The target is the Rap1a immunity protein domain-containing protein from Parashewanella spongiae.

Target sequence: MWKKALVATLAVASSTTSADFFDGNELVHRLNGGDANTSFSKGLAAGFIVGVYDTVGSKYCPPSNIYTGQLYLVVRKYLDANPEQLQSPASKLVEEAVAEAFPCDKPYK

Starting binder: QKEDFSFYQEKEIKKLNKEIRKLVKEFFKKKKIKDKEEKKIIMKAFFIPARFLIRNDMLSREEFLKFMRKELKKYVKKQ

Modelled complex:
């Protein structure tokens, strides 16, 4: 009887939730302005979106002078369309929104 | 007089940015956050609204820091 342990190298997706302030639910809530400290709360959500975009956006093909208001709308649309994913880290969802809106391999749209 | 408000606001933003940087660095230590991209995202999440809110006279520097400390405490206590 052969007991060979197949060493399946699992791509362990390291949880970065400790480093992420909020998930998609929290991001949506702050963008809607439902908190008591609305100015600060909206500002934090907007700054987070810009922060993610500045960090990962070069992997995708957005317009060279995208307006920040457009970026917020792109993210908002993605969150609204994907309520089943809102438990995911907000940074992941923001990147996915940018990837969906501005793919490099399908400019025909 | 527009220039006077702008100079005052930029001075307040400079002070606030120093304090934000200090609070965020302490937070990175407590949560043992080492990833450079993650640190950059968190830092910008506070710097960007700080500039906007001060320039538009929507919050004082002291009010911003009060809300920021409360926010950071919330995330330090998360498991």
């Amino acid at each position: 009887m052969w007991k060979k342990a197949l060493v399946a190298t699992l791509a362990v997706a390291s949880s970065t939730t400790s480093a992420d302030f909020f998930d998609g639910n929290e991001l949506v809530h702050r963008l809607n302005g439902g908190d008591a400290n609305t100015s600060f709360s909206k500002g934090l959500a907007a700054g987070f979106i810009v922060g993610v975009y500045d960090t990962v956006g070069s992997k995708y093909c957005p317009p060279s002078n995208i307006y920040t208001g457009q970026l917020y709308l792109v993210v908002r649309k993605y969150l609204d369309a994907n309520p089943e994913q809102l438990q995911s880290p907000a940074s992941k969802l923001v990147e996915e929104a940018v990837a969906e809106a501005f793919p490099c391999d399908k400019p025909y749209k | 007089q527009k220039e006077d408000f702008s100079f005052y606001q930029e001075k307040e933003i400079k002070k606030l940015n120093k304090e934000i940087r200090k609070l965020v660095k302490e937070f990175f230590k407590k949560k043992k956050i080492k990833d450079k991209e993650e640190k950059k995202i968190i830092m910008k999440a506070f710097f960007i609204p700080a500039r906007f809110l001060i320039r538009n006279d929507m919050l004082s520097r002291e009010e911003f820091l009060k809300f920021m400390r409360k926010e950071l405490k919330k995330y330090v206590k998360k498991q």

Every structure and outcome here is a model's prediction, and none has been checked by experiment.

## Variant 1

Problem: The binder's I42 rests on target F21, and M68 on target F40. Y75 touches target F21 and F22 and hydrogen-bonds to the F21 backbone. What do I42W, M68V and Y75I do together?

Solution: Predicted binding is essentially unchanged, so the starting design remains the incumbent, the best so far. W42 adds target F22 and V68 keeps F40, while I75 retains only its F21 packing and binder L72 slips off F21. Gains and losses may cancel.

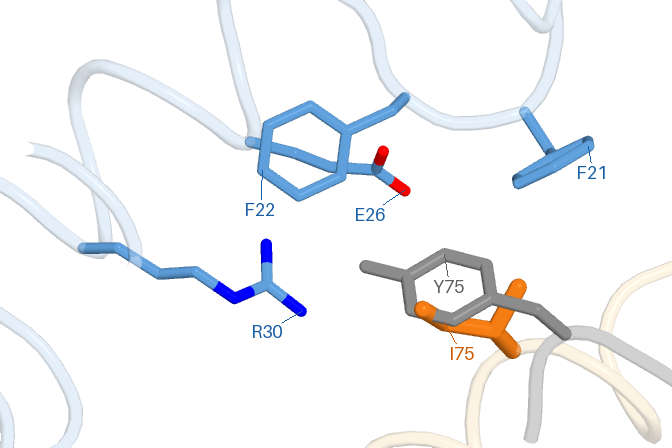
Y75I with the old side chain in gray, the new in orange, and target F21, F22, E26 and R30 in blue. Each close-up shows one of several predicted models, with close polar atoms joined by dashes; the text goes by what most predictions agree on, which may be fewer bonds.

## Variant 2

Problem: F67, in the binder's third helix, lies against target N37 and F40. How does F67S fare?

Solution: Predicted binding is stronger, and this becomes the incumbent. Serine still meets target F40 but gives up N37, and binder L72 loosens from target F21. These contacts do not explain the gain.

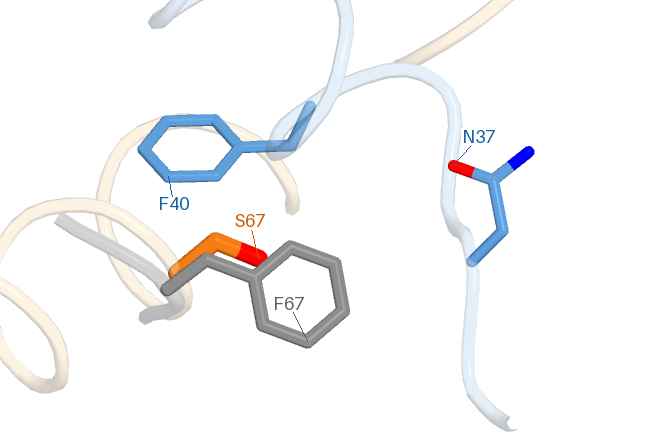
F67S beside target N37 and F40.

## Variant 3

Problem: The binder's new S67 touches target F40. What happens with S67G?

Solution: The edit is expected to hurt, so serine stays. Glycine only grazes target F40, although binder Y75 regains a hydrogen bond to the target's F21 backbone. Removing the side chain probably costs packing, and glycine's flexibility may destabilize the helix.

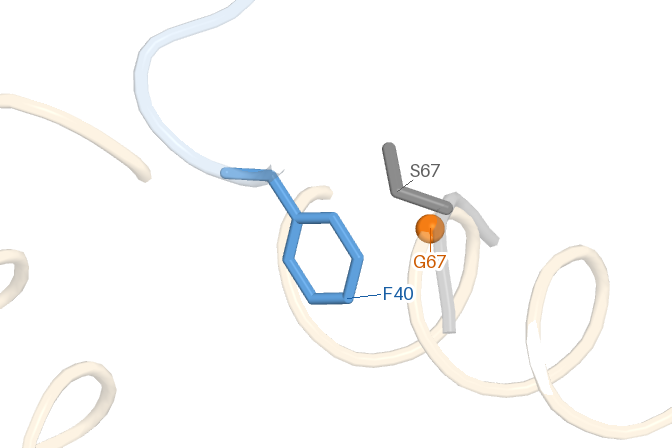
S67G beside target F40.

## Variant 4

Problem: Binder F64 also leans on target F40, while the terminal Q79 has no lasting target contact. What follows from F64K with Q79E?

Solution: Predicted affinity is far lower, and both edits are dropped. No reliable bound arrangement emerges, so the new contacts are unknown. A charge replacing a ring in hydrophobic packing is a plausible cause, but Q79E cannot be excluded.

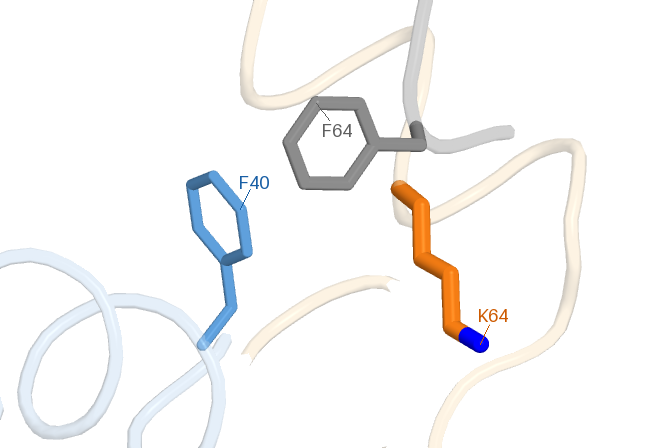
F64K with target F40.

## Variant 5

Problem: L72, in the binder's third helix, only brushes target F21. What does L72Q do?

Solution: It is predicted to be severely damaging, and leucine stays. Glutamine makes no persistent target contact. So small a contact loss hardly explains the result; leucine may instead support the binder's own hydrophobic core.

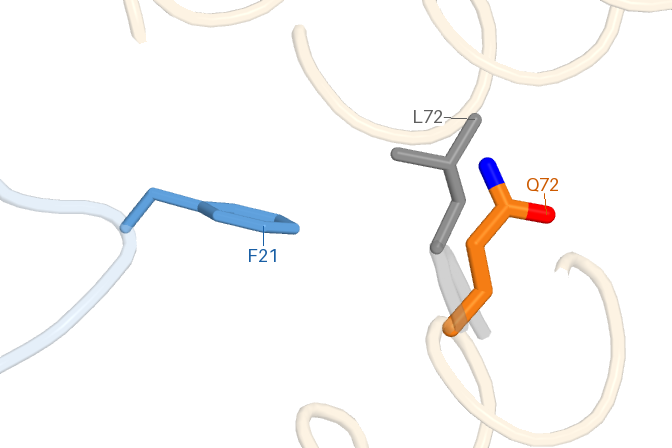
L72Q with target F21.

## Variant 6

Problem: Binder F52 has no consistent target partner. Y75 lies on target F21 and F22 and, in the incumbent, hydrogen-bonds to target E26 and R30. How do F52I and Y75Q fare?

Solution: The modelled interaction gets much stronger, and both edits carry forward. I52 remains off the interface and Q75 keeps only target F21. Binder K78 now reaches target E26 and hydrogen-bonds to the F21 backbone, while binder L59 meets target N37. Removing the tyrosine ring may make room for K78, though neither edit is tested alone.

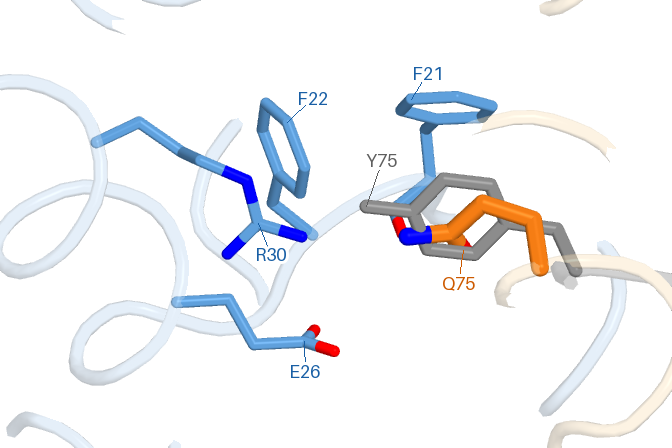
Y75Q among target F21, F22, E26 and R30.

## Variant 7

Problem: Binder E38 touches target S18 and A19, A45 sits against target F48, and Q75 against target F21. What comes of E38I, A45I and Q75V?

Solution: Predicted binding is much weaker, so the incumbent stands. I38 keeps target S18, V75 keeps F21, and I45 spans F21, L44 and F48, but binder I41 leaves target G51. Extra bulk at position 45 may wedge the helices apart, although the other edits could contribute.

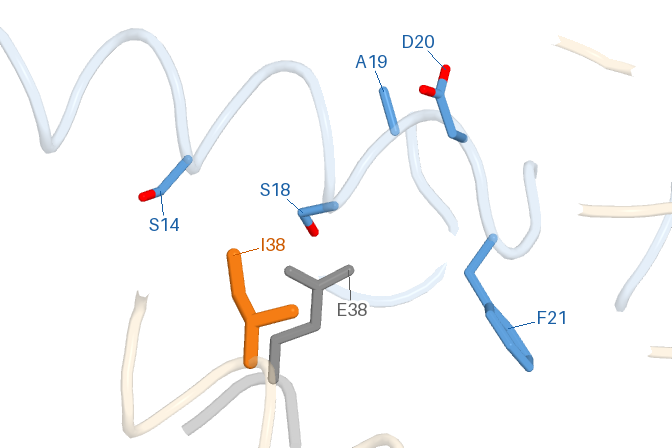
E38I near target S18, A19, D20 and F21.

## Variant 8

Problem: Binder P49 sits over target G43, and E38 beside target S18 and A19. What about E38S with P49Y?

Solution: The pair is expected to hurt badly and is discarded. S38 merely skims the target. Y49 hydrogen-bonds to the backbone of target S39 and F40 and contacts F40, G43 and L44. Despite some gains elsewhere, binder F46, L53 and L59 each lose a contact, suggesting that the large ring displaces its neighbors.

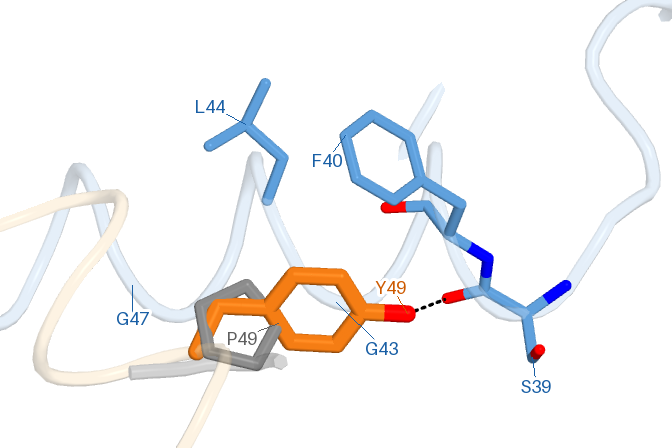
P49Y with target S39, F40, G43, L44 and G47.

## Variant 9

Problem: Binder E37 rests on target T55, which binder K40 just reaches. What do E37L and K40S change?

Solution: They are predicted to be tolerated, without displacing the incumbent. L37 holds target T55 and S40 grazes it, so neither original charge seems essential.

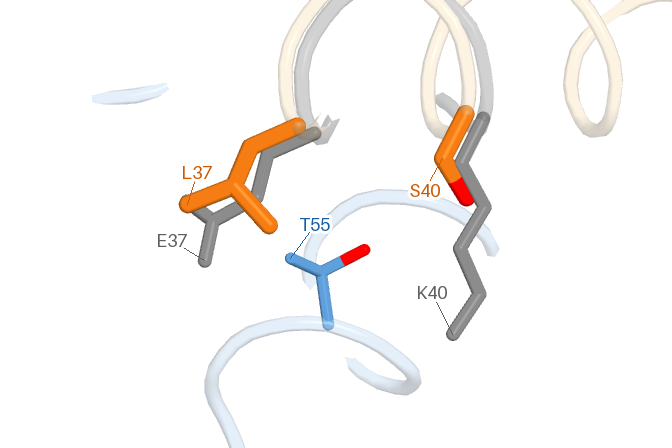
E37L and K40S beside target T55.

## Variant 10

Problem: Binder F46 nestles among target F21, F40 and L44. K78 forms a salt bridge with target E26 and a hydrogen bond to the F21 backbone. How do F46I and K78H fare?

Solution: The modelled interaction gets far weaker, and neither edit is kept. Both new residues lack stable target contacts. Isoleucine probably cannot fill the ring's space, and histidine lacks lysine's reach and dependable charge. Either loss could dominate.

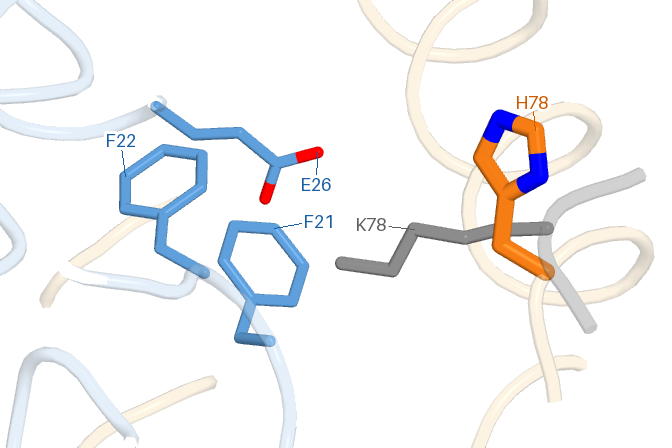
K78H with target F21, F22 and E26.

## Variant 11

Problem: Binder E71 forms a salt bridge with target R30 and lies along F40 and L44. E38 touches target S18 and A19, and Q75 target F21. What happens with E38P, E71D and Q75D?

Solution: Predicted affinity is much lower, leaving the incumbent in place. D71 keeps the salt bridge but loses the packing, P38 hardly reaches the target, and D75 disengages. Binder K78 also loses its hydrogen bond to target F21. Shorter reach and poorer helix formation may both contribute.

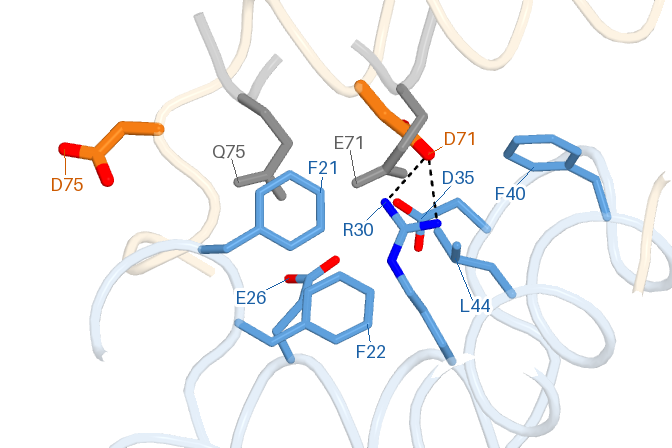
E71D and Q75D near target F21, E26, R30, F40 and L44.

## Variant 12

Problem: The ring of binder F64 presses on target F40. What does F64I do?

Solution: Predicted binding is weaker, so phenylalanine remains. Isoleucine scarcely reaches target F40, and binder F46 and L59 lose that residue, although L53 picks it up. Hydrophobicity alone appears insufficient here: the ring's size and shape probably matter.

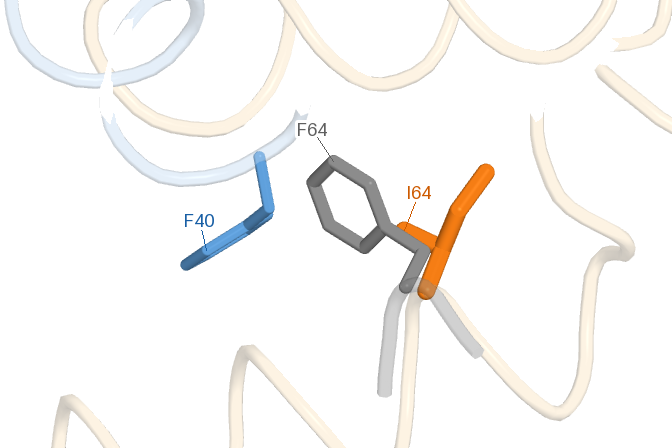
F64I beside target F40.

## Variant 13

Problem: Binder E38 lies against the target's loop at S18 and A19. How does E38N fare alone?

Solution: Predicted affinity stays about level, and the incumbent is retained. Asparagine trades the packing for a hydrogen bond to the target's A19 backbone, apparently an even exchange.

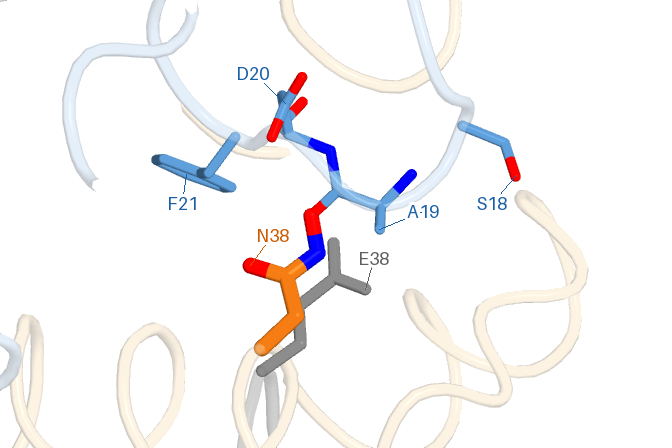
E38N near target S18, A19, D20 and F21.

## Variant 14

Problem: Binder K40 brushes target T55, P49 covers target G43, and S67 meets target F40. What follows from K40R, P49A and S67W?

Solution: The combination is predicted to be advantageous and becomes the incumbent. R40 settles on target T55, A49 on L44, and W67 across A36, N37 and F40. Binder L53 gains target F40 and G43, while binder K44 loses its salt bridge to target D54 and binder F46 leaves F40. Broader packing may outweigh the losses, but no edit is isolated. Since serine outperforms phenylalanine at position 67, bulk alone is an unlikely explanation.

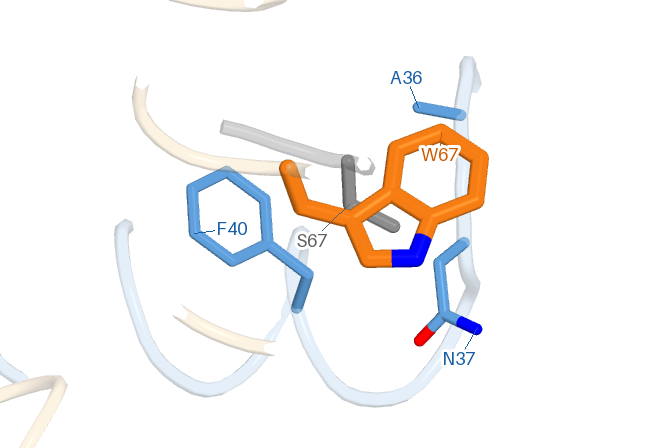
S67W with target A36, N37 and F40.

## Variant 15

Problem: Binder E37 touches target T55 and V56, near the like-charged E95. K44 lies on target G51 and D54, and A45 on target F48. What do E37Y, K44Y and A45K do?

Solution: They are predicted to be highly damaging and are set aside. The binder cannot be placed confidently, so any explanation is tentative. One possibility is that a long, charged lysine cannot fit where alanine meets target F48.

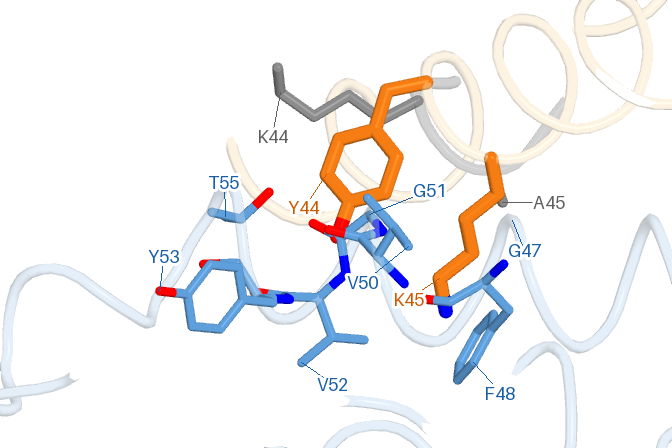
K44Y and A45K, laid onto the earlier design's pose, near target G47, F48, G51, V52 and T55.

## Variant 16

Problem: Binder E38 now skims target S18 through F21, and F46 contacts target F21 and L44. E71 pairs with target R30 and touches F40 and L44. How do E38Q, F46Y and E71A fare?

Solution: Predicted binding is far weaker, and the incumbent holds. Q38 touches target S18, while Y46 hydrogen-bonds to target D20 and shifts onto F21, F22 and F48. A71 meets only target F21, and binder K78 loses its salt bridge and hydrogen bond. Removing the E71 anchor, adding a hydroxyl, or both may reseat the binder unfavorably.

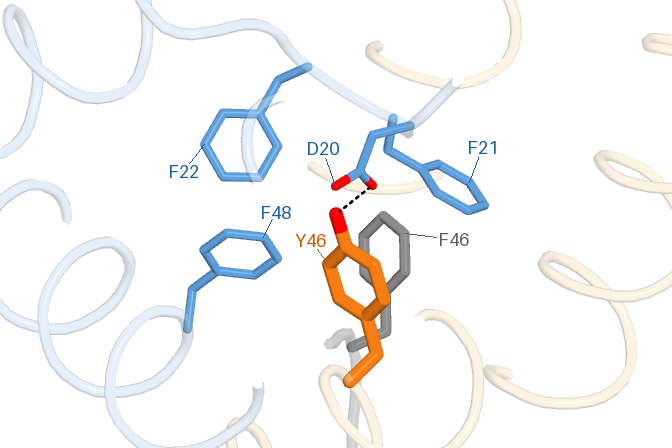
F46Y, with the old binder laid onto the new pose, among target D20, F21, F22 and F48.

## Variant 17

Problem: Binder F27 and I42 both touch target F21, while K31 has no regular target contact. What about F27Y, K31A and I42L?

Solution: The modelled interaction hardly changes, so none carries forward. Y27 and L42 keep target F21, L42 adds F48, and A31 stays clear. Binder E37 loses target T55. The conservative swaps probably preserve the packing around F21.

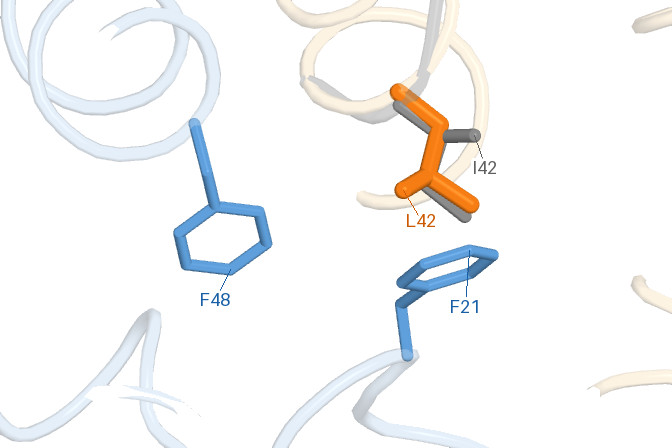
I42L beside target F21 and F48.

## Variant 18

Problem: Binder E38 lightly brushes the target loop containing D20. What does the charge reversal E38K do?

Solution: It is predicted to be tolerated, with no change of incumbent. Like asparagine, lysine hydrogen-bonds to the target's A19 backbone, suggesting that charge matters little here.

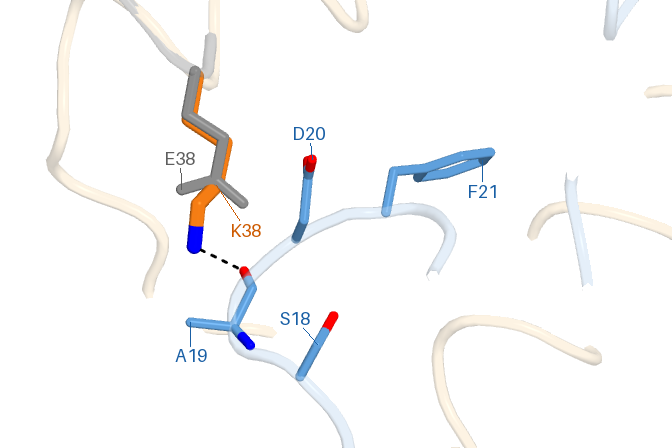
E38K near target S18, A19, D20 and F21.

## Variant 19

Problem: Binder E37 rests on target T55 and V56, close to the negative E95. How does E37Q fare?

Solution: Predicted affinity is about the same, and glutamate stays. Glutamine removes the like-charge pairing and keeps target T55 but not V56. Any repulsion may be mild, or its relief offset by lost packing.

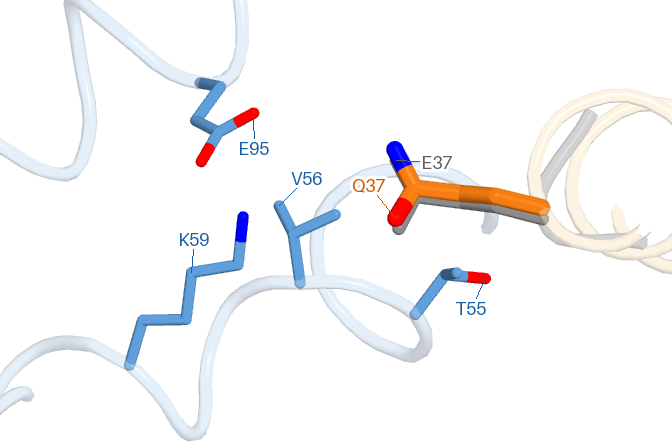
E37Q with target T55, V56, K59 and E95.

## What this target wants

The best design is variant 14, carrying K40R, P49A, F52I, F67W and Y75Q relative to the start. Its predicted binding is far stronger than the starting binder's, and its interface is modelled with confidence.

Final binder: QKEDFSFYQEKEIKKLNKEIRKLVKEFFKKKKIKDKEEKRIIMKAFFIAARILIRNDMLSREEFLKWMRKELKKQVKKQ

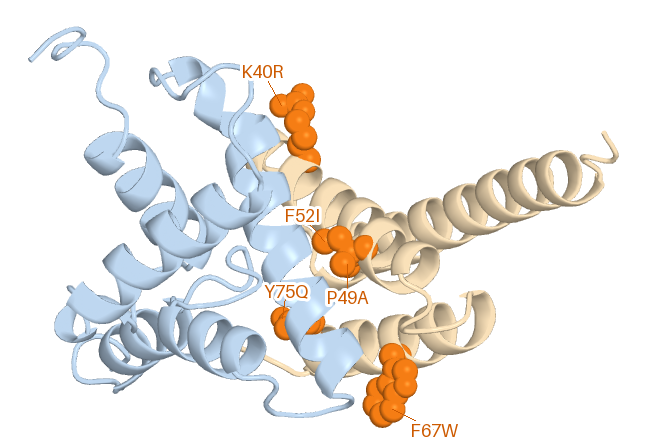
The final complex, with the target pale blue, the binder pale orange, and side chains that differ from the start as orange spheres.

The predictions favor hydrophobic cover for two target rings. Target F21 is surrounded by binder F27, I42, F46 and L72, and target F40 by binder L53, L59, F64, W67 and M68. Single edits support phenylalanine at binder position 64 and leucine at 72, and argue against glycine at 67. Support for F46, W67 and the I52/Q75 pair comes from combined edits.

Along the binder's second helix, I41 and I48 supply aliphatic packing, while positions 45 and 49 appear to need small side chains against the target's helix. The favored polar anchors are long ones: binder E71 reaching target R30, and binder Q75 and K78 reaching the target's F21 backbone, with K78 also pairing with target E26.

Binder positions 37, 38 and 40 look permissive, and 27 and 42 accept similar residues. The predictions discourage shortening the polar anchors or crowding positions 45 and 49, even when the added bulk creates new contacts, though both lessons rest on variants with several edits.